# Side-chain swaps in a nanobody directed at SoxS

The binder covers a largely helical surface of SoxS, the superoxide response transcriptional regulator of Enterobacterales. Acidic and basic side chains lie close together there, interspersed with a few aromatic and aliphatic ones. The binder is a 120-residue nanobody (VHH).

Target sequence: MAHQEIIETLTQWIDEHIDQPLNIDVVAKKSGYSKWYLQRMFRTVKHKTLGDYIRQRRLEMAARELRNTQRPIFDIAMDYGYVSQQTFSRVFRREFDQTPTNYRQHA

Starting binder sequence: QLQLVESGGGLVQAGGSMRLSCAASGTFDLRLMGWHRQAPGKQRELVARIYFTSPQYDDSVKGRFTISRDNTKNTVYLQMNSLKVEDTAVYYCAARLSSPDPDGPPEDYWGQGTQVTVSS

A model of the two together, with the target as the first chain:
Amino acid sequence: MAHQEIIETLTQWIDEHIDQPLNIDVVAKKSGYSKWYLQRMFRTVKHKTLGDYIRQRRLEMAARELRNTQRPIFDIAMDYGYVSQQTFSRVFRREFDQTPTNYRQHA
Amino acid sequence: QLQLVESGGGLVQAGGSMRLSCAASGTFDLRLMGWHRQAPGKQRELVARIYFTSPQYDDSVKGRFTISRDNTKNTVYLQMNSLKVEDTAVYYCAARLSSPDPDGPPEDYWGQGTQVTVSS
Repeated sequence: MAHQEIIETLTQWIDEHIDQPLNIDVVAKKSGYSKWYLQRMFRTVKHKTLGDYIRQRRLEMAARELRNTQRPIFDIAMDYGYVSQQTFSRVFRREFDQTPTNYRQHA
Repeated sequence: QLQLVESGGGLVQAGGSMRLSCAASGTFDLRLMGWHRQAPGKQRELVARIYFTSPQYDDSVKGRFTISRDNTKNTVYLQMNSLKVEDTAVYYCAARLSSPDPDGPPEDYWGQGTQVTVSS
């Protein structure tokens, strides 16, 4: 019960700040928990690590930008921390089962 | 092992509504979840899928079907409104299991299917 409430509050905060530099250290400092304890709670409640959650959430926000804007895919990839558009496209296809270009066109 | 169990199918009149559920066994990190359907004598086709909270729909169901996901239970739902006879099919739940290797092959899993029959 308490762990679920803590993680719900924390994920709401993460979602509200997803456009800012977020890593495990930043989130742990904000939450007041150790990285280890935070990861333990996250695995119990969300079945994934905090880092995985942030990465997945950012990829989801990139998908929303693909649908809602005409920004170049390269710029979207850079904003979400990918070293290249090629890397972004490979990850996106693996997670969304289609390319960023195709996803944008069929939104 | 990971199993997907669909429920909620059955018989419904055209214009009616129905909600399908798909529960995944265990505590797996399932990334992409969704629904496909197969009508008799036809190929299985995508109906809807959801990554996290971002849904995607086939054009034939947009505005009528809504996919949603319970983030805490590895359960995905398909709310089907304004059903048509053409929606009659076996509906299959699908899920993509998380992989730590981004270059590795994805692991996709399928349920056994649930029949949806829309009568006129």

All structures and outcomes are computed, not determined by experiment. Numbering is sequential along each chain and follows no antibody scheme. Each design is built on, and compared with, the best one so far, called the baseline.

## Y51R/R96S

The Y51R/R96S variant is dropped, as it is predicted to bind worse than the starting design. In the baseline, Y51 of CDR2 rests against target L59, E95 and F96 and hydrogen-bonds to E95. R96 of CDR3 forms a salt bridge with target D97 and a hydrogen bond to the target R94 backbone. The variant cannot be placed reliably on SoxS, and either swap could be responsible.

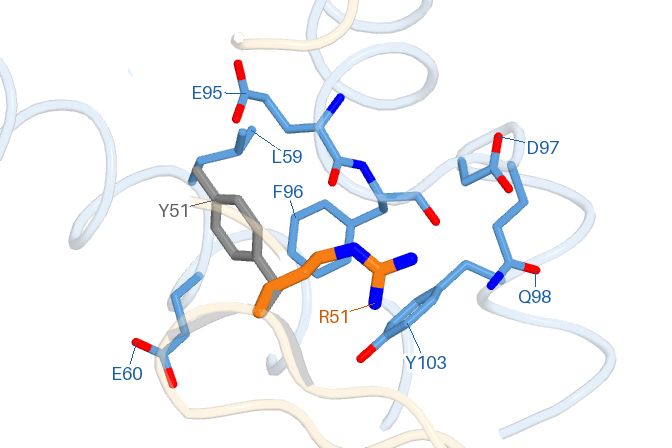
Y51R overlaid on the baseline pose near target L59, E95 and F96, with the old side chain gray, the new one orange and target residues blue. In every panel, a dashed line is a polar contact in that particular model; the text counts only contacts that most of the models share.

## L32E

Under L32E, interaction with the target is expected to be disfavored. L32 of CDR1 only grazes target E95, F96 and D97. The variant has no dependable modelled position, but a plausible cause is repulsion between the new carboxylate and the target acids nearby.

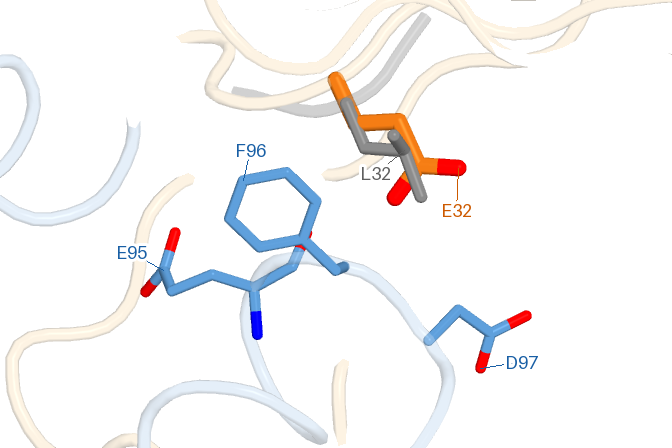
L32E overlaid on the baseline pose beside target E95, F96 and D97.

## Y51N

When the binder is modified by Y51N, its predicted affinity falls. No well-defined complex emerges. Asparagine can form hydrogen bonds, but it is probably too small to both cover target L59 and F96 and reach target E95, as the tyrosine does.

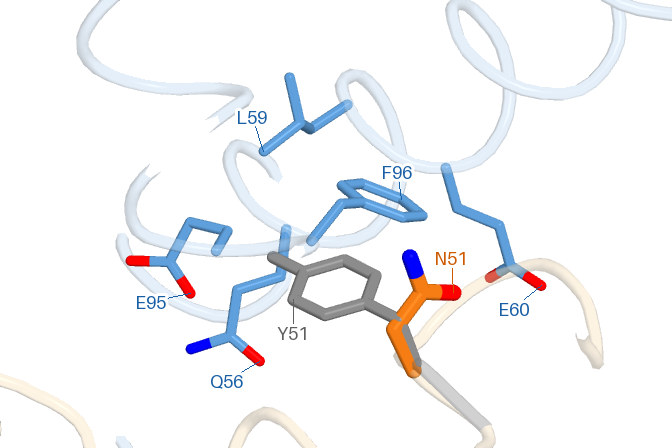
Y51N overlaid on the baseline pose among target L59, E60, E95 and F96.

## S54K/P55Q

After S54K/P55Q, the binder shows a predicted loss in affinity. In the baseline's CDR2, S54 holds target E60 through both backbone and hydroxyl, while the P55 backbone hydrogen-bonds to target R67. The variant's placement is uncertain. Lysine may crowd the site and losing proline may loosen the loop, but these effects cannot be separated.

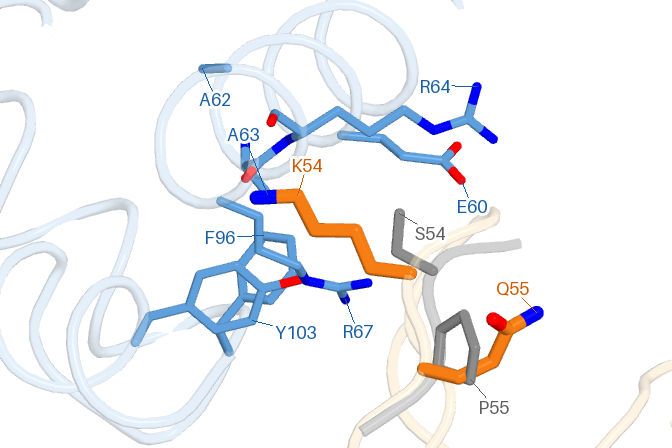
S54K/P55Q overlaid on the baseline pose near target E60, R64, R67 and Y103.

## F52M/E107S

Applied to the baseline, F52M/E107S strongly favors predicted binding, and both swaps are carried forward. F52 of CDR2 lies against target Y53, R57 and E60, whereas methionine settles against target Q56 and R57. Position 107 of CDR3 makes no persistent contact with either side chain, though its neighbor P106 now meets target R94. Flexible methionine may fit the helix better than a rigid ring, or serine may shift CDR3. Neither swap is tested alone.

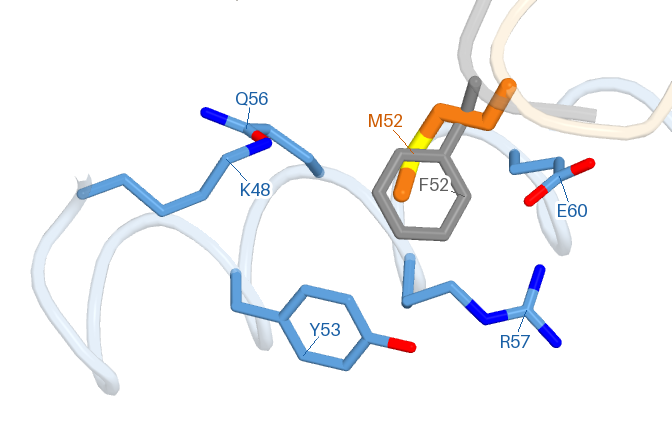
F52M with target Y53, Q56, R57 and E60.

## D29P

With D29P, modelled binding weakens sharply. D29 of CDR1 forms a salt bridge with target K48, while proline merely brushes target H47. Elsewhere, binder P106 leaves target R94, although binder D103 gains a salt bridge to target R90. The lost charge pair in CDR1 and proline's constraint on the backbone are both plausible causes.

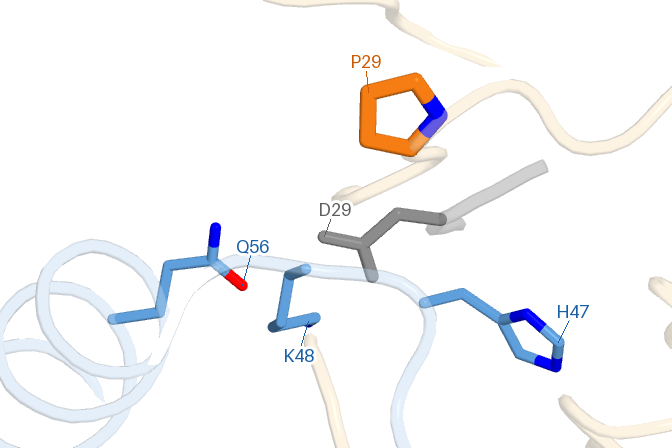
D29P with target H47, K48 and Q56.

## S54A

The S54A variant is predicted to bind worse and is set aside. Alanine keeps the packing and backbone hydrogen bond with target E60 but lacks the hydroxyl that also bonds to it. Because the swap removes so little else, that hydroxyl appears to matter.

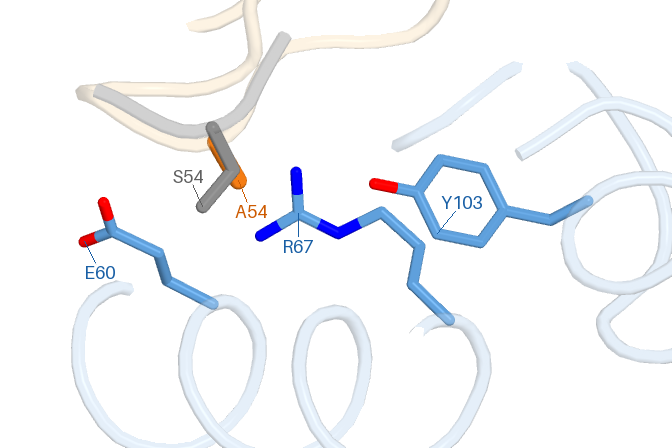
S54A with target E60, R67 and Y103.

## R31V

Under R31V, interaction with the target is predicted to be favored, and this design becomes the baseline. R31 of CDR1 pairs with target E95 but also sits near the positive target K48. Valine gives up both charge interactions and retains the packing against target Q56, to which binder D29 gains a hydrogen bond. The inference is that a salt bridge can cost more than it returns when it brings a long, charged side chain into mixed surroundings.

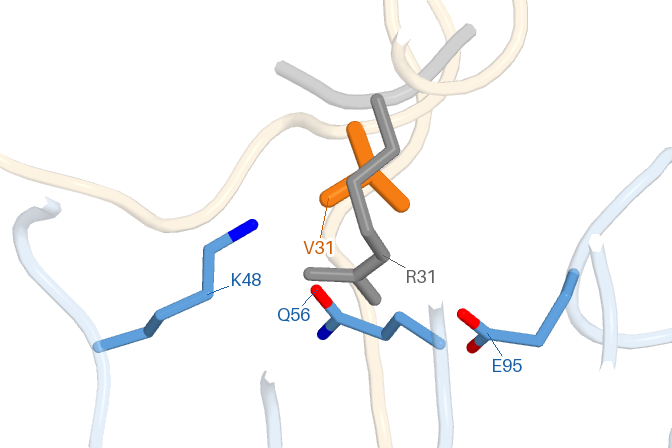
R31V with target K48, Q56 and E95.

## P100R

Through P100R, the binder's computed affinity rises, and the swap is retained. P100 of CDR3 scarcely reaches target R55. Arginine extends to form a salt bridge with target D52, which apparently outweighs its closeness to the like charge of target R55.

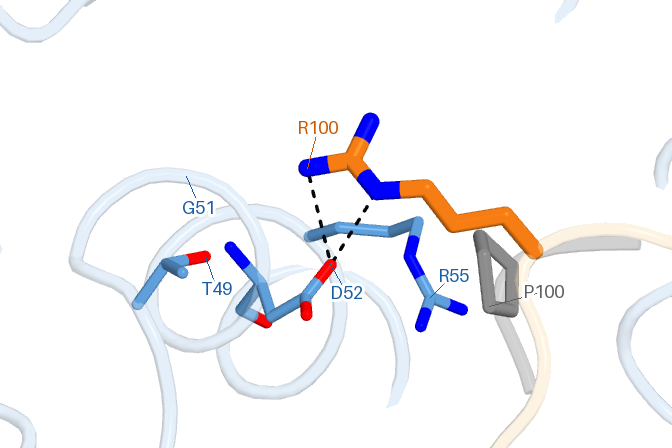
P100R with target T49, G51, D52 and R55.

## R96Y

After R96Y, the binder is expected to show a large loss in affinity. Binder R96 lies near the positive target R94, but it hydrogen-bonds to that residue's backbone and pairs with target D97. The tyrosine variant yields no trustworthy complex, perhaps because a bulky neutral ring cannot replace the charge pair.

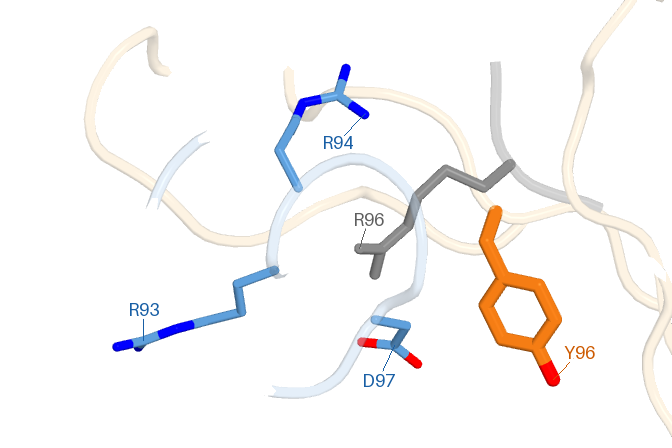
R96Y overlaid on the baseline pose near target R93, R94 and D97.

## V31K

Applied to the baseline, V31K strongly disfavors predicted binding. Lysine keeps valine's contact with target Q56 and adds a salt bridge to target E95. However, binder Y51 loses its hydrogen bond to that same glutamate, and binder L32 no longer rests on target F96. As with arginine, a long cation here seems to disturb more than it adds.

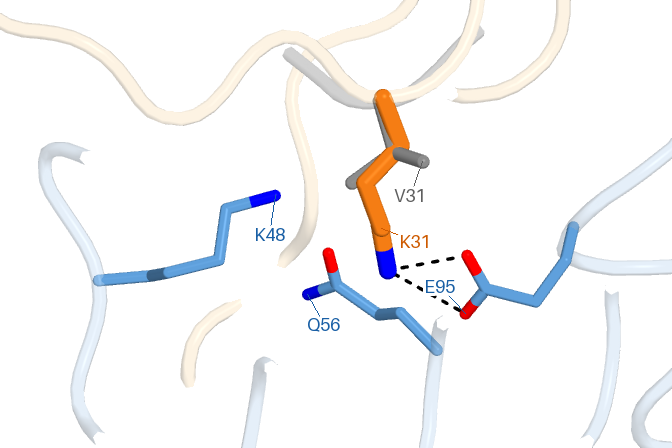
V31K with target K48, Q56 and E95.

## V31R/R49M

With V31R/R49M, computed binding weakens greatly. Binder R31 regains its salt bridge to target E95, while binder D29 loses its hydrogen bond to target Q56. In CDR2, R49 had paired with target D97, whereas methionine only skims target F96 and Q98. Arginine is already the poorer residue at position 31, and the lost CDR2 salt bridge may add to the penalty, though R49M is not isolated.

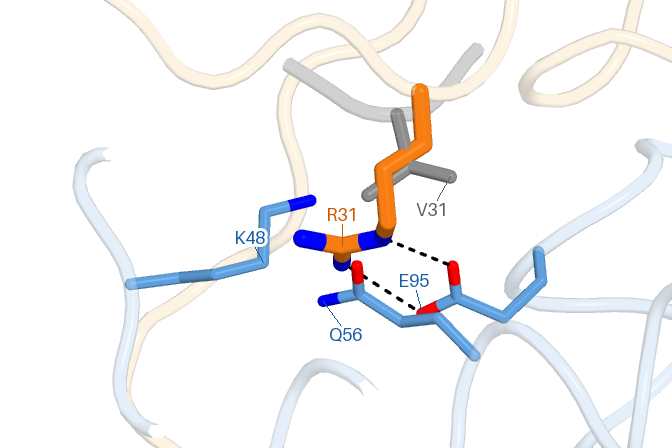
V31R with target K48, Q56 and E95.

## S54N

The S54N variant is dropped, with far worse predicted binding. In this baseline, the S54 hydroxyl bonds to both target E60 and R64. Asparagine preserves the backbone bond and packing with target E60, but its side chain bonds to target Y103 instead. Together with the alanine result, this suggests that the site needs serine's particular size and bonding geometry.

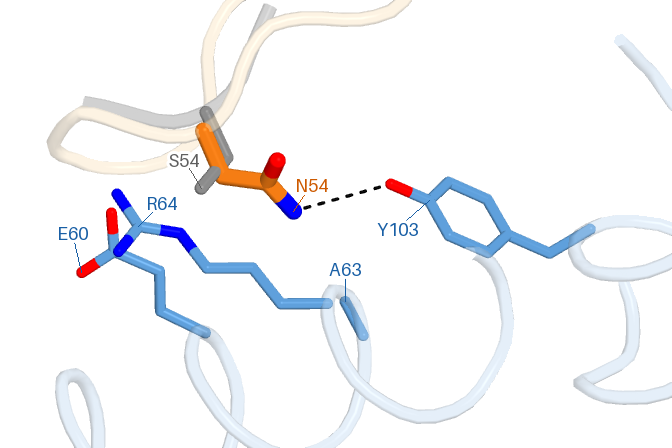
S54N with target E60, A63, R64 and Y103.

## P102S

Under P102S, the modelled interaction is strongly disfavored. P102 of CDR3 sits against target R90 and V91, whereas serine makes a backbone hydrogen bond to target S34 instead. The backbone bonds from binder L97 to target R94 and from binder S99 to target E95 also disappear, suggesting that the loop rearranges without the proline ring.

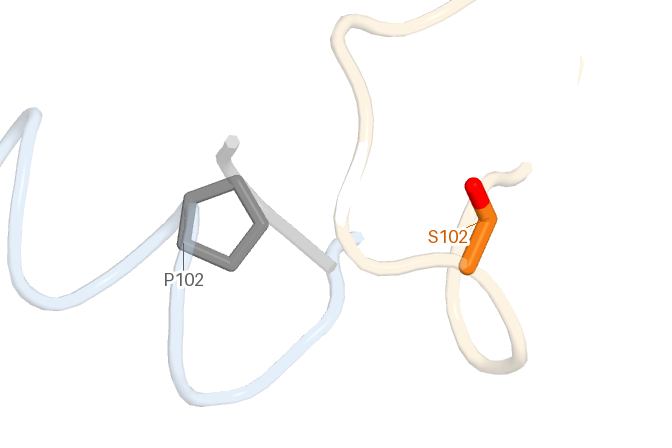
P102S with the old binder overlaid on the new pose and no target residue near enough to draw.

## D29N/R100P

When the binder is modified by D29N/R100P, its predicted affinity falls. Binder N29 hydrogen-bonds to target K48, D52 and Q56, shedding both aspartate's salt bridge with K48 and its like-charge contact with D52. Proline at binder position 100 removes the salt bridge to target D52. That reversal of a favorable swap could explain the result alone, so the effect of D29N remains open.

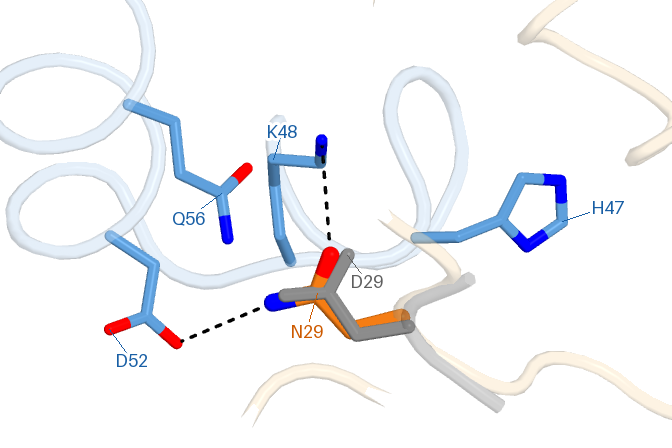
D29N with target H47, K48, D52 and Q56.

## R96K

After R96K, the binder shows approximate parity in predicted affinity with the baseline, which keeps its arginine. Lysine loses the hydrogen bond to the target R94 backbone but lies along target R94, E95 and D97 and preserves the salt bridge to D97. Set beside the serine and tyrosine variants, this points to positive charge as the main requirement.

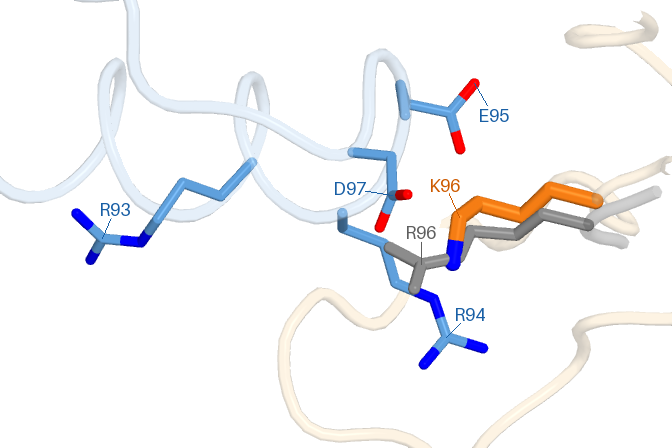
R96K with target R93, R94, E95 and D97.

## Q56K

Applied to the baseline, Q56K is predicted to disfavor binding markedly. The binder's Q56, in CDR2, hydrogen-bonds to target Q98 and leans on target Y103, and lysine keeps only the hydrogen bond. Contacts from binder L32, P55 and K62 to target F96, R67 and A107, respectively, are also lost. A new positive charge near target R67 may displace this edge of the interface.

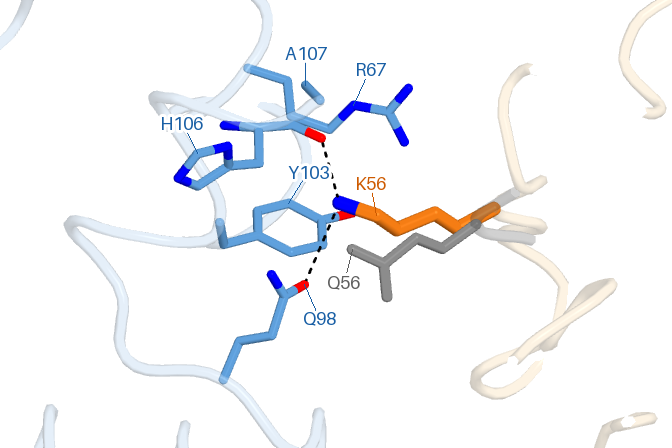
Binder Q56K with target R67, Q98, Y103 and A107.

## P102G

With P102G, predicted binding weakens. Proline's packing against target R90 and V91 gives way to glancing contact with target R90 and R94. New contacts from binder S99 to target R94 and from binder D101 to target R90 do not make up the difference. Like serine, glycine probably supplies too little nonpolar surface and too much flexibility.

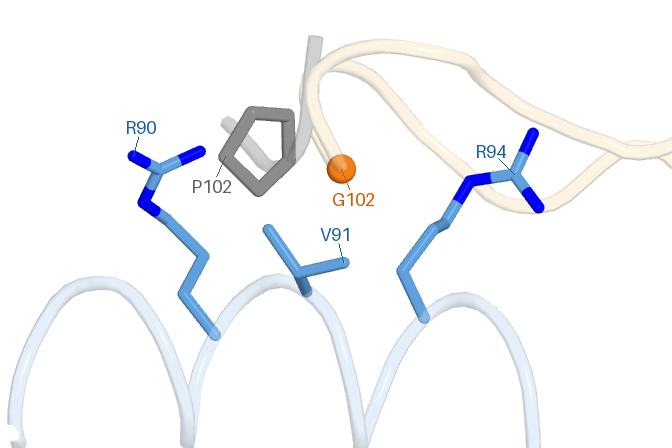
P102G with target R90, V91 and R94.

## R31V/F52M/P100R/E107S

The best design overall carries R31V/F52M/P100R/E107S. It is predicted to bind far better than the start, and its interface is modelled with confidence.

Final binder sequence: QLQLVESGGGLVQAGGSMRLSCAASGTFDLVLMGWHRQAPGKQRELVARIYMTSPQYDDSVKGRFTISRDNTKNTVYLQMNSLKVEDTAVYYCAARLSSRDPDGPPSDYWGQGTQVTVSS

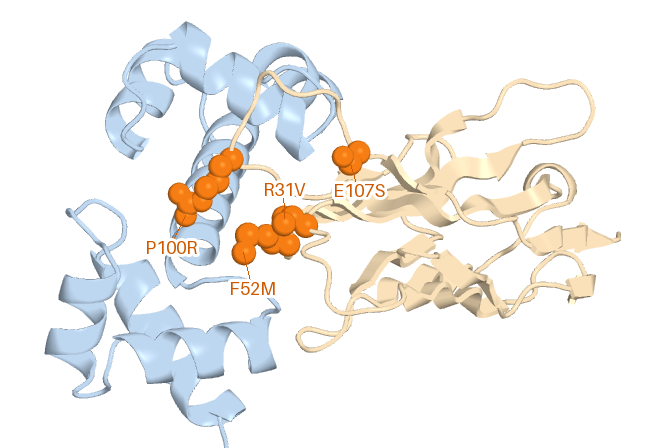
The whole final complex, with the target pale blue, the binder pale orange and side chains that differ from the start as orange spheres.

On this surface of SoxS, the predictions favor a closely fitted CDR2. It has tyrosine at position 51 against target E95 and F96, serine at 54 bonding to target E60 and R64, and glutamine at 56 beside target Q98 and Y103. Methionine at binder position 52 is supported only together with serine at 107. In CDR3, they favor arginine or lysine at 96 for target D97, arginine at 100 for target D52, and proline at 102 against target R90 and V91. In CDR1, they favor nonpolar valine at 31 and leucine at 32. The salt bridges of binder D29 and R49 appear worth keeping, although their contributions are not cleanly isolated.

The predictions argue against long cations at binder position 31, an acid at 32, proline at 29 and lysine at 56. They also disfavor removing the aromatic ring at 51, the hydroxyl at 54, the positive charge at 96 or the proline at 102. On so mixed a surface, an added charge is best placed where it reaches a partner without disrupting neighboring contacts.